# Fitting a minibinder to the aromatic face of an adenylate cyclase

A phenylalanine at the end of a short helix is the landmark of this site on a class IV adenylate cyclase from the DPANN group of archaea. Its ring belongs to a hydrophobic patch that continues onto the neighbouring strands, and a three-helix minibinder is modelled across it. Every structure and binding effect described here is a prediction from computation, with nothing measured.

Target sequence: MAIETEAKIKINEKEFKNLIKILGKPVFFFQENIIYRLNNGMVRVREENGERIITFKGKRRKSKFKSRSEIEFKTDSGADTLRCFFESFGLSKPFIYSKRRANFNFGKCVVSLDILKGKDYFIEVEGKKENIEKCLKMLGLEKNKIEKRSYPEILQNINS

Starting binder: SEDEQAALLQSLIEIAVRRRSRRRGRSRREMRREMRRARRALRELEKDGNPPALVAIGAAILMQ

Co-folded model of the target and the binder:
């Protein structure tokens, strides 16, 4: 089980266009997400680029950036099979959403530009805490507010 | 091994079904039906592969 640490920031269209100038031409792909919320974490079944990916994220740690344990792997299992399996464990009523994403390697981080419906733009910078800080500074985002909520929470207007 | 992972995953899903049935006050008949459904889902999953990480996820769900 690895630790995922990331900074999520909501950005406007001007910031989005400026980031493209810094990061380079994006290659956007469509991503569908099925989220099962846990008391202290989540399970996600994600479809992207012809692949199905299962993700578990553990309890959110108290920190400047979003940080939690993570298990993630690709699967050949069908969507209905996975649904039945997770339902047998007692998970139900998933939240389903989609977005477009473009990924970049920038510094020692993975940077993602995300577009949600309605032209809601976000950037995620994932890496070790010190590398995230350096990347945000290079991207001109060191003073921007860090969004602590997950996309399901944002889309459902839930306070974290 | 894959056999050990499959056996462990089966144990975890059966524990999950029994716990849920007790929590919801299910009859013995209802619990058996849910158990058969769970075992069927596991068999289908195993046909597609049985990654070790899935055991860890099952355990993590039960620890909630």
């Amino acid at each position: 089980m690895a630790i995922e640490t990331e900074a999520k920031i909501k950005i406007n269209e001007k910031e989005f266009k400026n980031l493209i100038k810094i990061l380079g031409k994006p290659v956007f792909f469509f991503q569908e997400n099925i989220i099962y919320r846990l008391n202290n974490g989540m399970v996600r079944v994600r479809e992207e680029n012809g692949e199905r990916i299962i993700t578990f994220k553990g309890k959110r740690r108290k920190s400047k950036f979003k940080s939690r344990s993570e298990i993630e792997f690709k699967t050949d299992s069908g969507a209905d099979t996975l649904r039945c399996f997770f339902e047998s464990f007692g998970l139900s009523k998933p939240f389903i959403y989609s977005k477009r994403r473009a990924n970049f390697n920038f510094g020692k981080c993975v940077v993602s530009l995300d577009i949600l419906k309605g032209k809601d733009y976000f950037i995620e910078v994932e890496g070790k805490k010190e590398n995230i800080e350096k990347c945000l500074k290079m991207l001109g985002l060191e003073k921007n507010k860090i969004e602590k909520r997950s996309y399901p929470e944002i889309l459902q207007n839930i306070n974290s | 091994s894959e056999d050990e992972q499959a056996a462990l995953l089966q144990s975890l899903i059966e524990i999950a079904v029994r716990r849920r049935s007790r929590r919801r006050g299910r009859s013995r008949r209802e619990m058996r039906r849910e158990m058969r459904r769970a075992r069927r889902a596991l068999r289908e999953l195993e046909k597609d592969g049985n990654p070790p990480a899935l055991v860890a996820i099952g355990a993590a769900i039960l620890m909630q």

The landmark is target F89, which lies with F85 under the binder's first helix. The second helix runs past target T81 and C84, and the third reaches the strands at target F56, I71 and F73. Each step alters the current lead, initially the starting design, and is judged against it. All changes are in the binder.

## The rim and the helical face

Step 1 is V17S/D48R/Q64S. Binder V17 grazes target S88 and D48 rests on S77, while Q64 lies against L38 and hydrogen-bonds to the backbone of N39 and N40. The variant is predicted to bind far worse and has no reliable placement. Serine may be too short to replace the glutamine, though the other changes could matter as much.

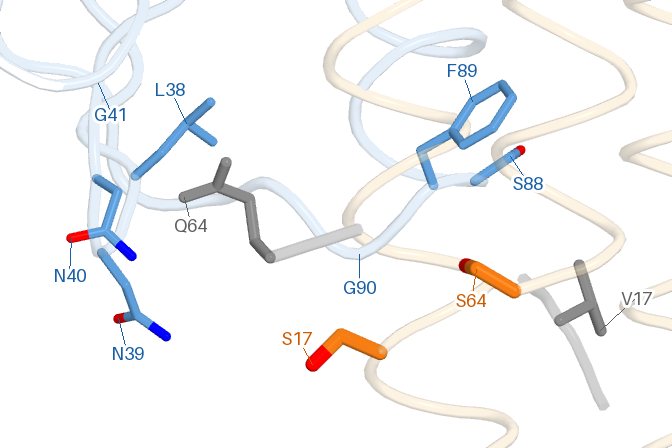
Q64S and V17S, overlaid on the lead's pose near target L38, N39, N40 and S88, with old side chains gray, new ones orange and target residues blue. Only one of the repeated predictions is pictured each time, with dashes for its possible hydrogen bonds; some don't hold up in repeat predictions, and the text doesn't count them.

In step 2, A16P/L45A/L54M replaces an alanine on target F89, a leucine on T81 and F85, and another leucine on F73 and F85. This is predicted to impair binding severely, leaving the docking uncertain. Proline tends to disrupt helices, and alanine probably covers less of target F85.

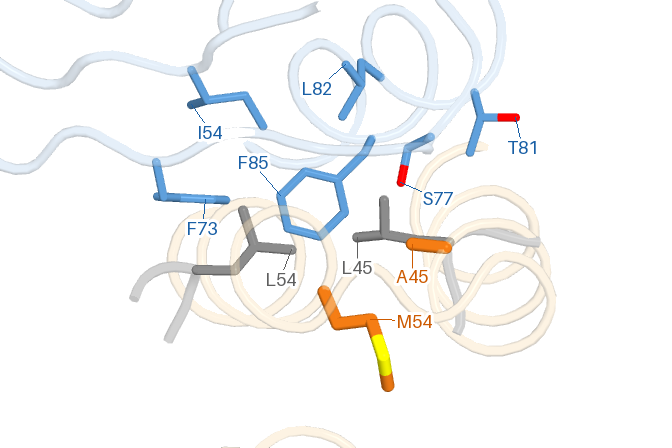
L45A and L54M, overlaid on the lead's pose beside target F73, T81 and F85.

Step 3, L12F/A16I/L45M, alters binder L12 and A16, both on target F89, and L45, on T81 and F85. The result is predicted to bind much worse, with no dependable model of the complex. All three positions stay hydrophobic, so shape may be the problem, perhaps through crowding around target F89.

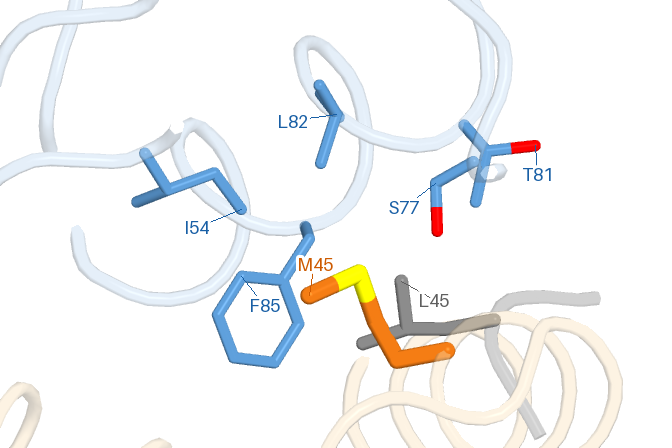
L45M near target T81, L82 and F85.

Binder L9 leans on target F85, and R20 hydrogen-bonds to the backbone of E87. Step 4 makes L9Q/R20Y, which is predicted to impair binding greatly. No clear arrangement emerges. Glutamine is probably a poor partner for the ring, and tyrosine may not reproduce the arginine's bond.

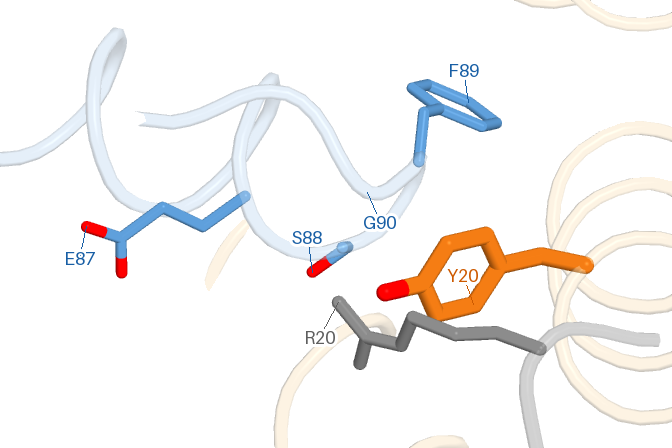
R20Y beside target E87, S88 and F89.

## Between the target's helix and strands

Step 5 pairs R37Q/L54R. Binder R37 has no consistent contact, whereas L54 bridges target F73 and F85. The pair is predicted to bind far worse, and its position is unresolved. Burying a charge between the rings is a plausible cause, although it is not tested alone.

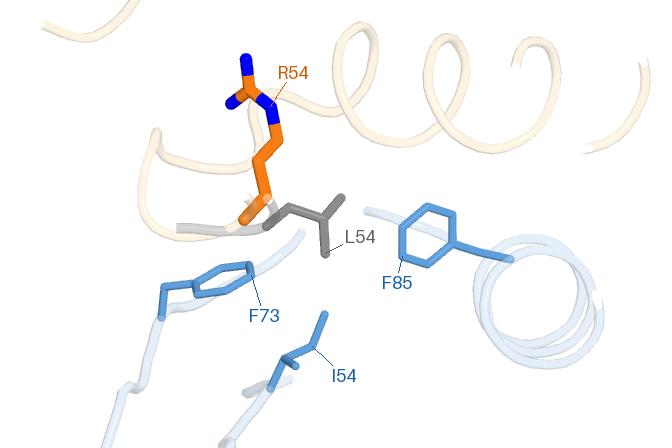
L54R among target I54, F73 and F85.

Step 6, R20T/I61W, replaces the arginine bonded to target E87 and the isoleucine nestled among V43, F86, F89 and L91. It is predicted to impair binding heavily and yields no trustworthy complex. Tryptophan may overfill that hollow, while threonine has little of arginine's reach.

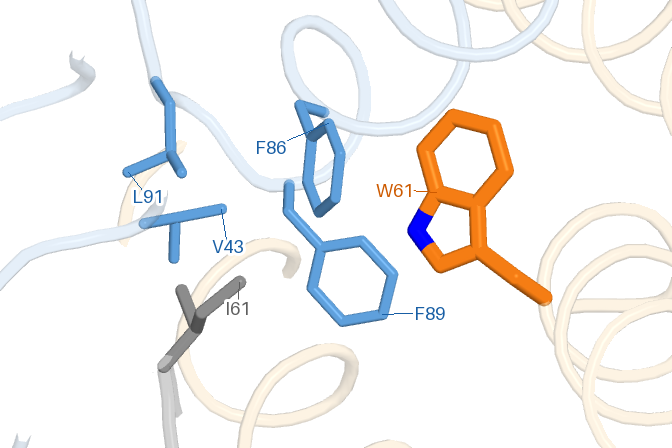
I61W, overlaid on the lead's pose among target V43, F86, F89 and L91.

Step 7 brings L9V/L12E/R20K, at residues touching target F85, F89 and the E87 backbone, respectively. This design is predicted to bind much worse, without a settled binding mode. A carboxylate against target F89 seems the harshest mismatch, but even the conservative changes could contribute.

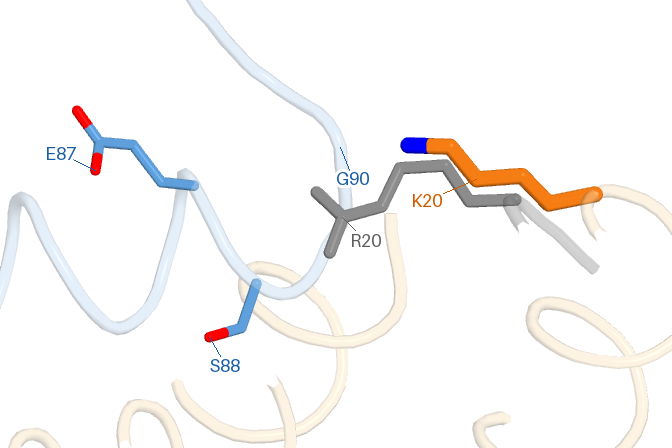
R20K, overlaid on the lead's pose near target E87, S88 and G90.

Binder I13 spans target F85, S88 and F89, A53 meets F73, and G58 just brushes F89. Step 8 changes them with I13V/A53Q/G58V, and the variant is predicted to bind far worse. The model cannot place it with confidence. One possibility is that the glycine's position has no room for a branched side chain.

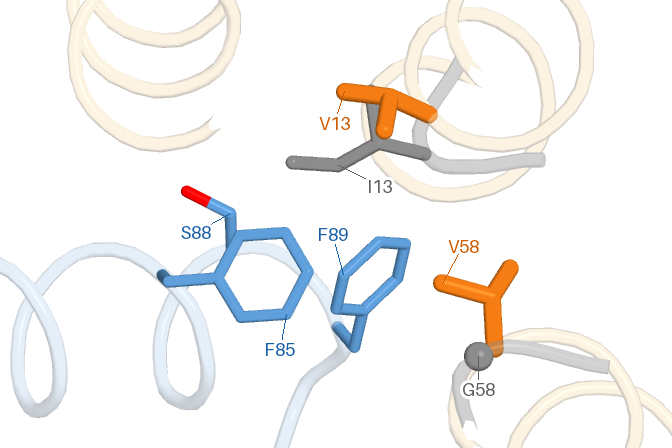
I13V and G58V near target F85, S88 and F89.

Step 9, I13N/D48V/I61M, alters the same binder I13, along with D48 on target S77 and I61 in the hollow beside F86. These changes are predicted to impair binding sharply, and the interface is undefined. Asparagine puts a polar group against aromatic rings, which may account for part of the loss.

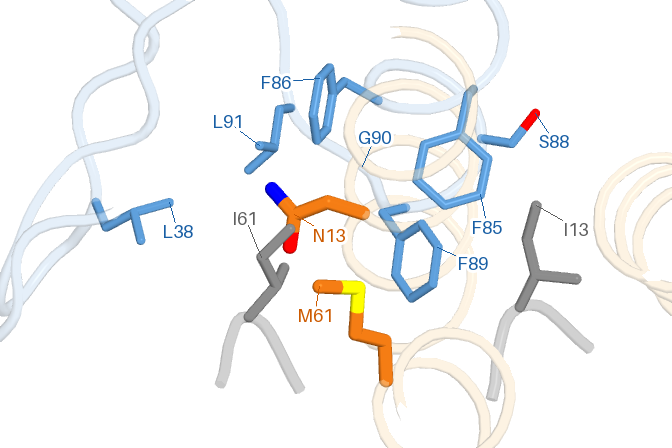
I61M and I13N, overlaid on the lead's pose by target F85, F86, F89 and L91.

In step 10, I13L/I57F/G58A takes in binder I13 and G58, both near target F89, and I57, which contacts F56, I71 and F73. It is predicted to bind far worse, with no convincing fit. Added bulk at adjacent positions could push the binder's third helix off the surface.

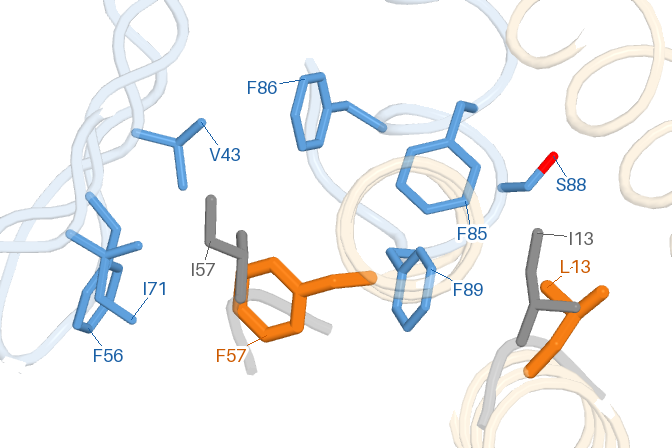
I57F and I13L, overlaid on the lead's pose near target F56, I71, F85 and F89.

## The third helix and its ends

Step 11 is P51S/G58H/A60Q. The proline sits on target F73, the glycine near F89 and the alanine on F56. The combination is predicted to impair binding severely, leaving the binder's orientation in doubt. Polar groups replace nonpolar contacts, and histidine may also lack space.

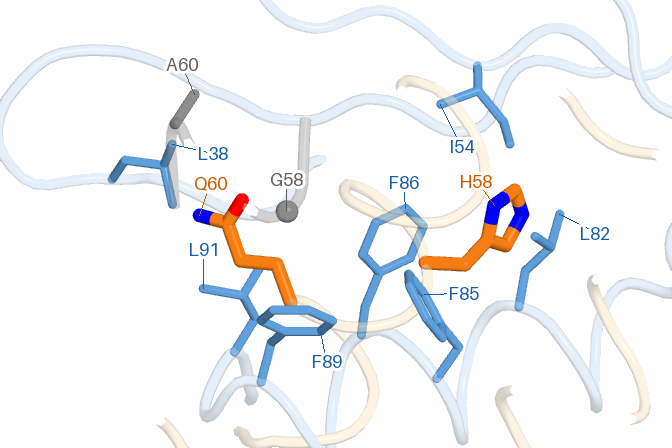
A60Q and G58H, overlaid on the lead's pose near target L38, F85, F86 and F89.

Binder E44 touches target T81, L45 covers T81 and F85, and Q64 joins the L38 to N40 stretch. With E44Q/L45F/Q64F, step 12 is predicted to bind much worse and gives no credible docking. Phenylalanine cannot make glutamine's side-chain hydrogen bonds, and it may be awkwardly large at binder position 45.

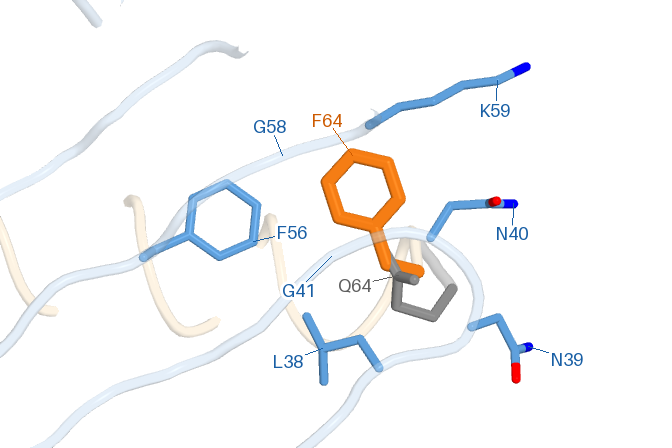
Q64F beside target L38, N39 and N40.

Step 13, L12Y/P51Y/Q64L, changes the leucine on target F89, the proline on F73 and the same terminal glutamine. It is predicted to bind worse. Binder Y12 still lies on target F89, but Y51 finds no steady partner and L64 only skims N40.

Elsewhere, binder R37 reaches target C84, L45 trades T81 for L82, and D48 leaves S77 to hydrogen-bond with T75, while L9 loses F85. The lost ring contacts and backbone bonds plausibly outweigh the gains. The starting design remains the current lead.

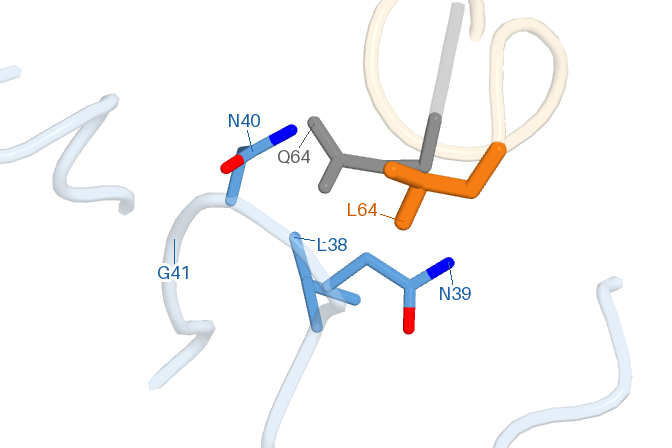
Q64L next to target L38, N39 and N40.

Step 14 makes A53E/A60I/I61L. Binder A53 rests on target F73, A60 on F56, and I61 among V43, F86, F89 and L91. The set is predicted to improve binding and becomes the current lead.

Binder E53 now lies along target I71 as well as F73, probably using the nonpolar stem of its side chain. I60 keeps the contact with target F56, and L61 exchanges V43 for L38 while retaining its other partners. Fuller coverage of the strands may explain the gain, though no single change can be credited. It comes despite binder D48 leaving target S77 for a spot near the like-charged D76, and Q64 losing its bond to N40.

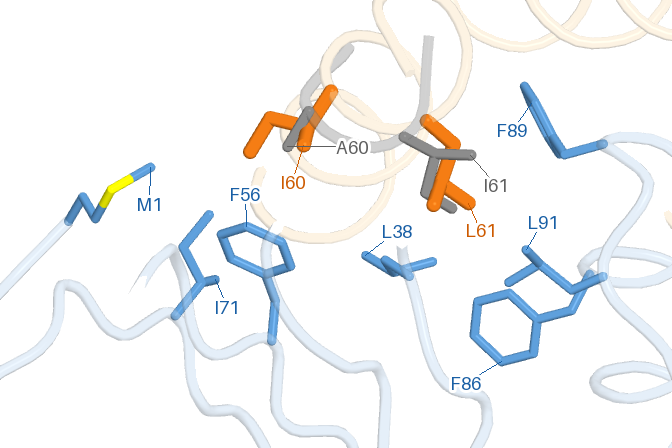
I61L and A60I against target L38, F56, F86, F89 and L91.

## Around the central rings

Step 15 adds V17H/A41V/L62Y to the new lead. Here binder V17 sits on target S88, A41 lightly touches T81, C84 and F85, and L62 grazes F89. The variant is predicted to bind far worse, with no secure placement. Every replacement is larger, suggesting that light contact need not mean spare room.

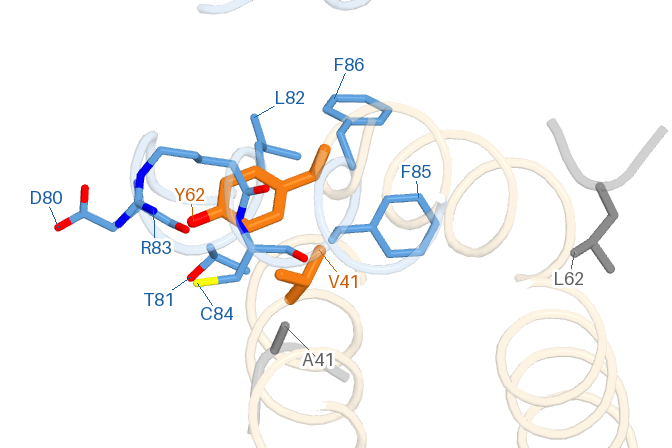
A41V and L62Y, overlaid on the lead's pose with target T81, C84 and F85.

Step 16, A16P/I57A, replaces the alanine on target F89 and the isoleucine now on F56 and I71. It is predicted to impair binding greatly, and no firm model results. As in step 2, proline may distort the binder's first helix, while alanine could leave a gap over the strands.

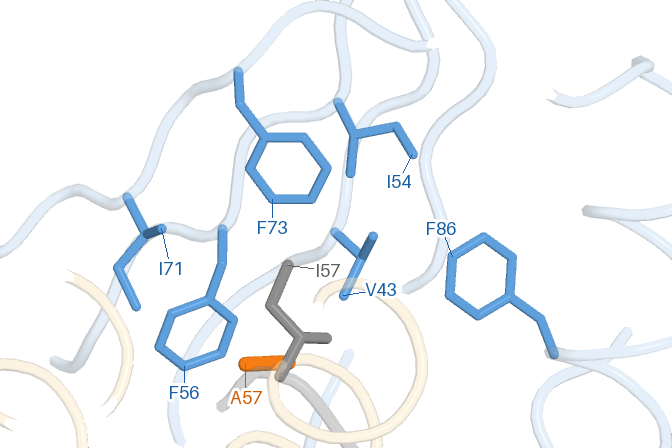
I57A near target F56, I71 and F73.

In step 17, L9V/A16Q/E53F changes residues resting on target F85, on F89, and on I71 and F73, respectively. The design is predicted to bind much worse, and its docking is unclear. Valine may fall short of its ring, or the larger residues may crowd theirs.

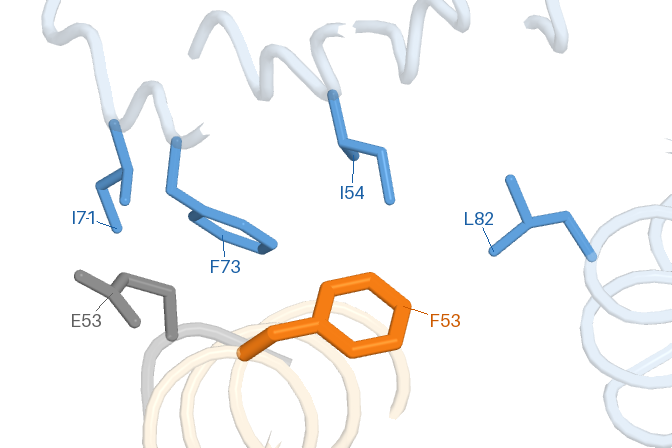
E53F beside target I54, I71 and F73.

Step 18 is E2D/I13V. Binder E2 has no lasting contact, and I13 touches target F85, S88 and F89. The pair is predicted to bind better and is carried forward. D2 also makes no steady contact, while V13 keeps both rings and gives up S88.

The contacts do not readily explain the gain, and neither change is tested alone. Still, I13V also appeared in step 8, so that loss probably reflects its companions or the earlier background.

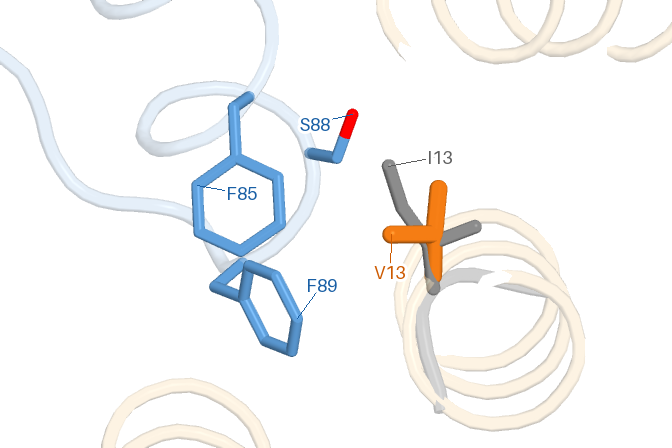
I13V against target F85, S88 and F89.

## What the target asks of a binder

The best design carries E2D/I13V/A53E/A60I/I61L. It is predicted to bind far better than the start, with a confidently modelled interface.

Final binder: SDDEQAALLQSLVEIAVRRRSRRRGRSRREMRREMRRARRALRELEKDGNPPELVAIGAILLMQ

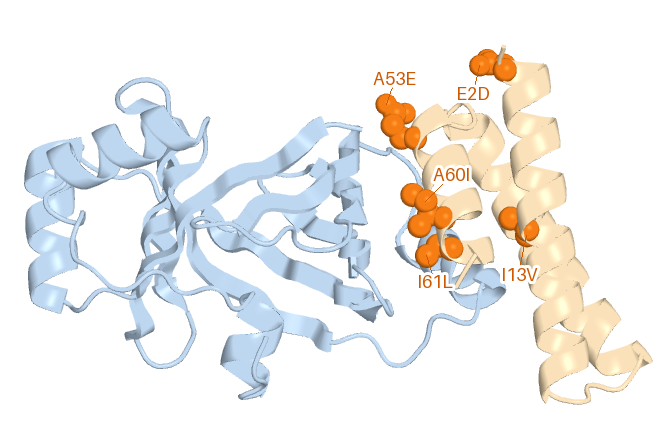
The final complex, with the target pale blue, the binder pale orange and side chains that differ from the start as orange spheres.

The predictions favor closely fitted aliphatic side chains over the target's rings. Binder L9, V13, L45 and L54 cover target F85, while L12, V13, A16, L61 and L62 surround F89. Leucine at 61 also suits the hollow lined by target L38, F86 and L91. Over the strands, binder I57 and I60 meet target F56, and P51, E53 and L54 lie on F73.

The rim is modelled with polar partners. Binder R20 bonds to the backbone of target E87, R37 forms a salt bridge with that glutamate, and D48 hydrogen-bonds to T75 and the D76 backbone. The last two also sit near like charges, target R83 and D76.

The predictions disfavor designs with proline at binder position 16, charge at 12 or 54, a replacement for G58, or new aromatic bulk in the core. Because changes always come in groups, these warnings apply most firmly to the combinations tried.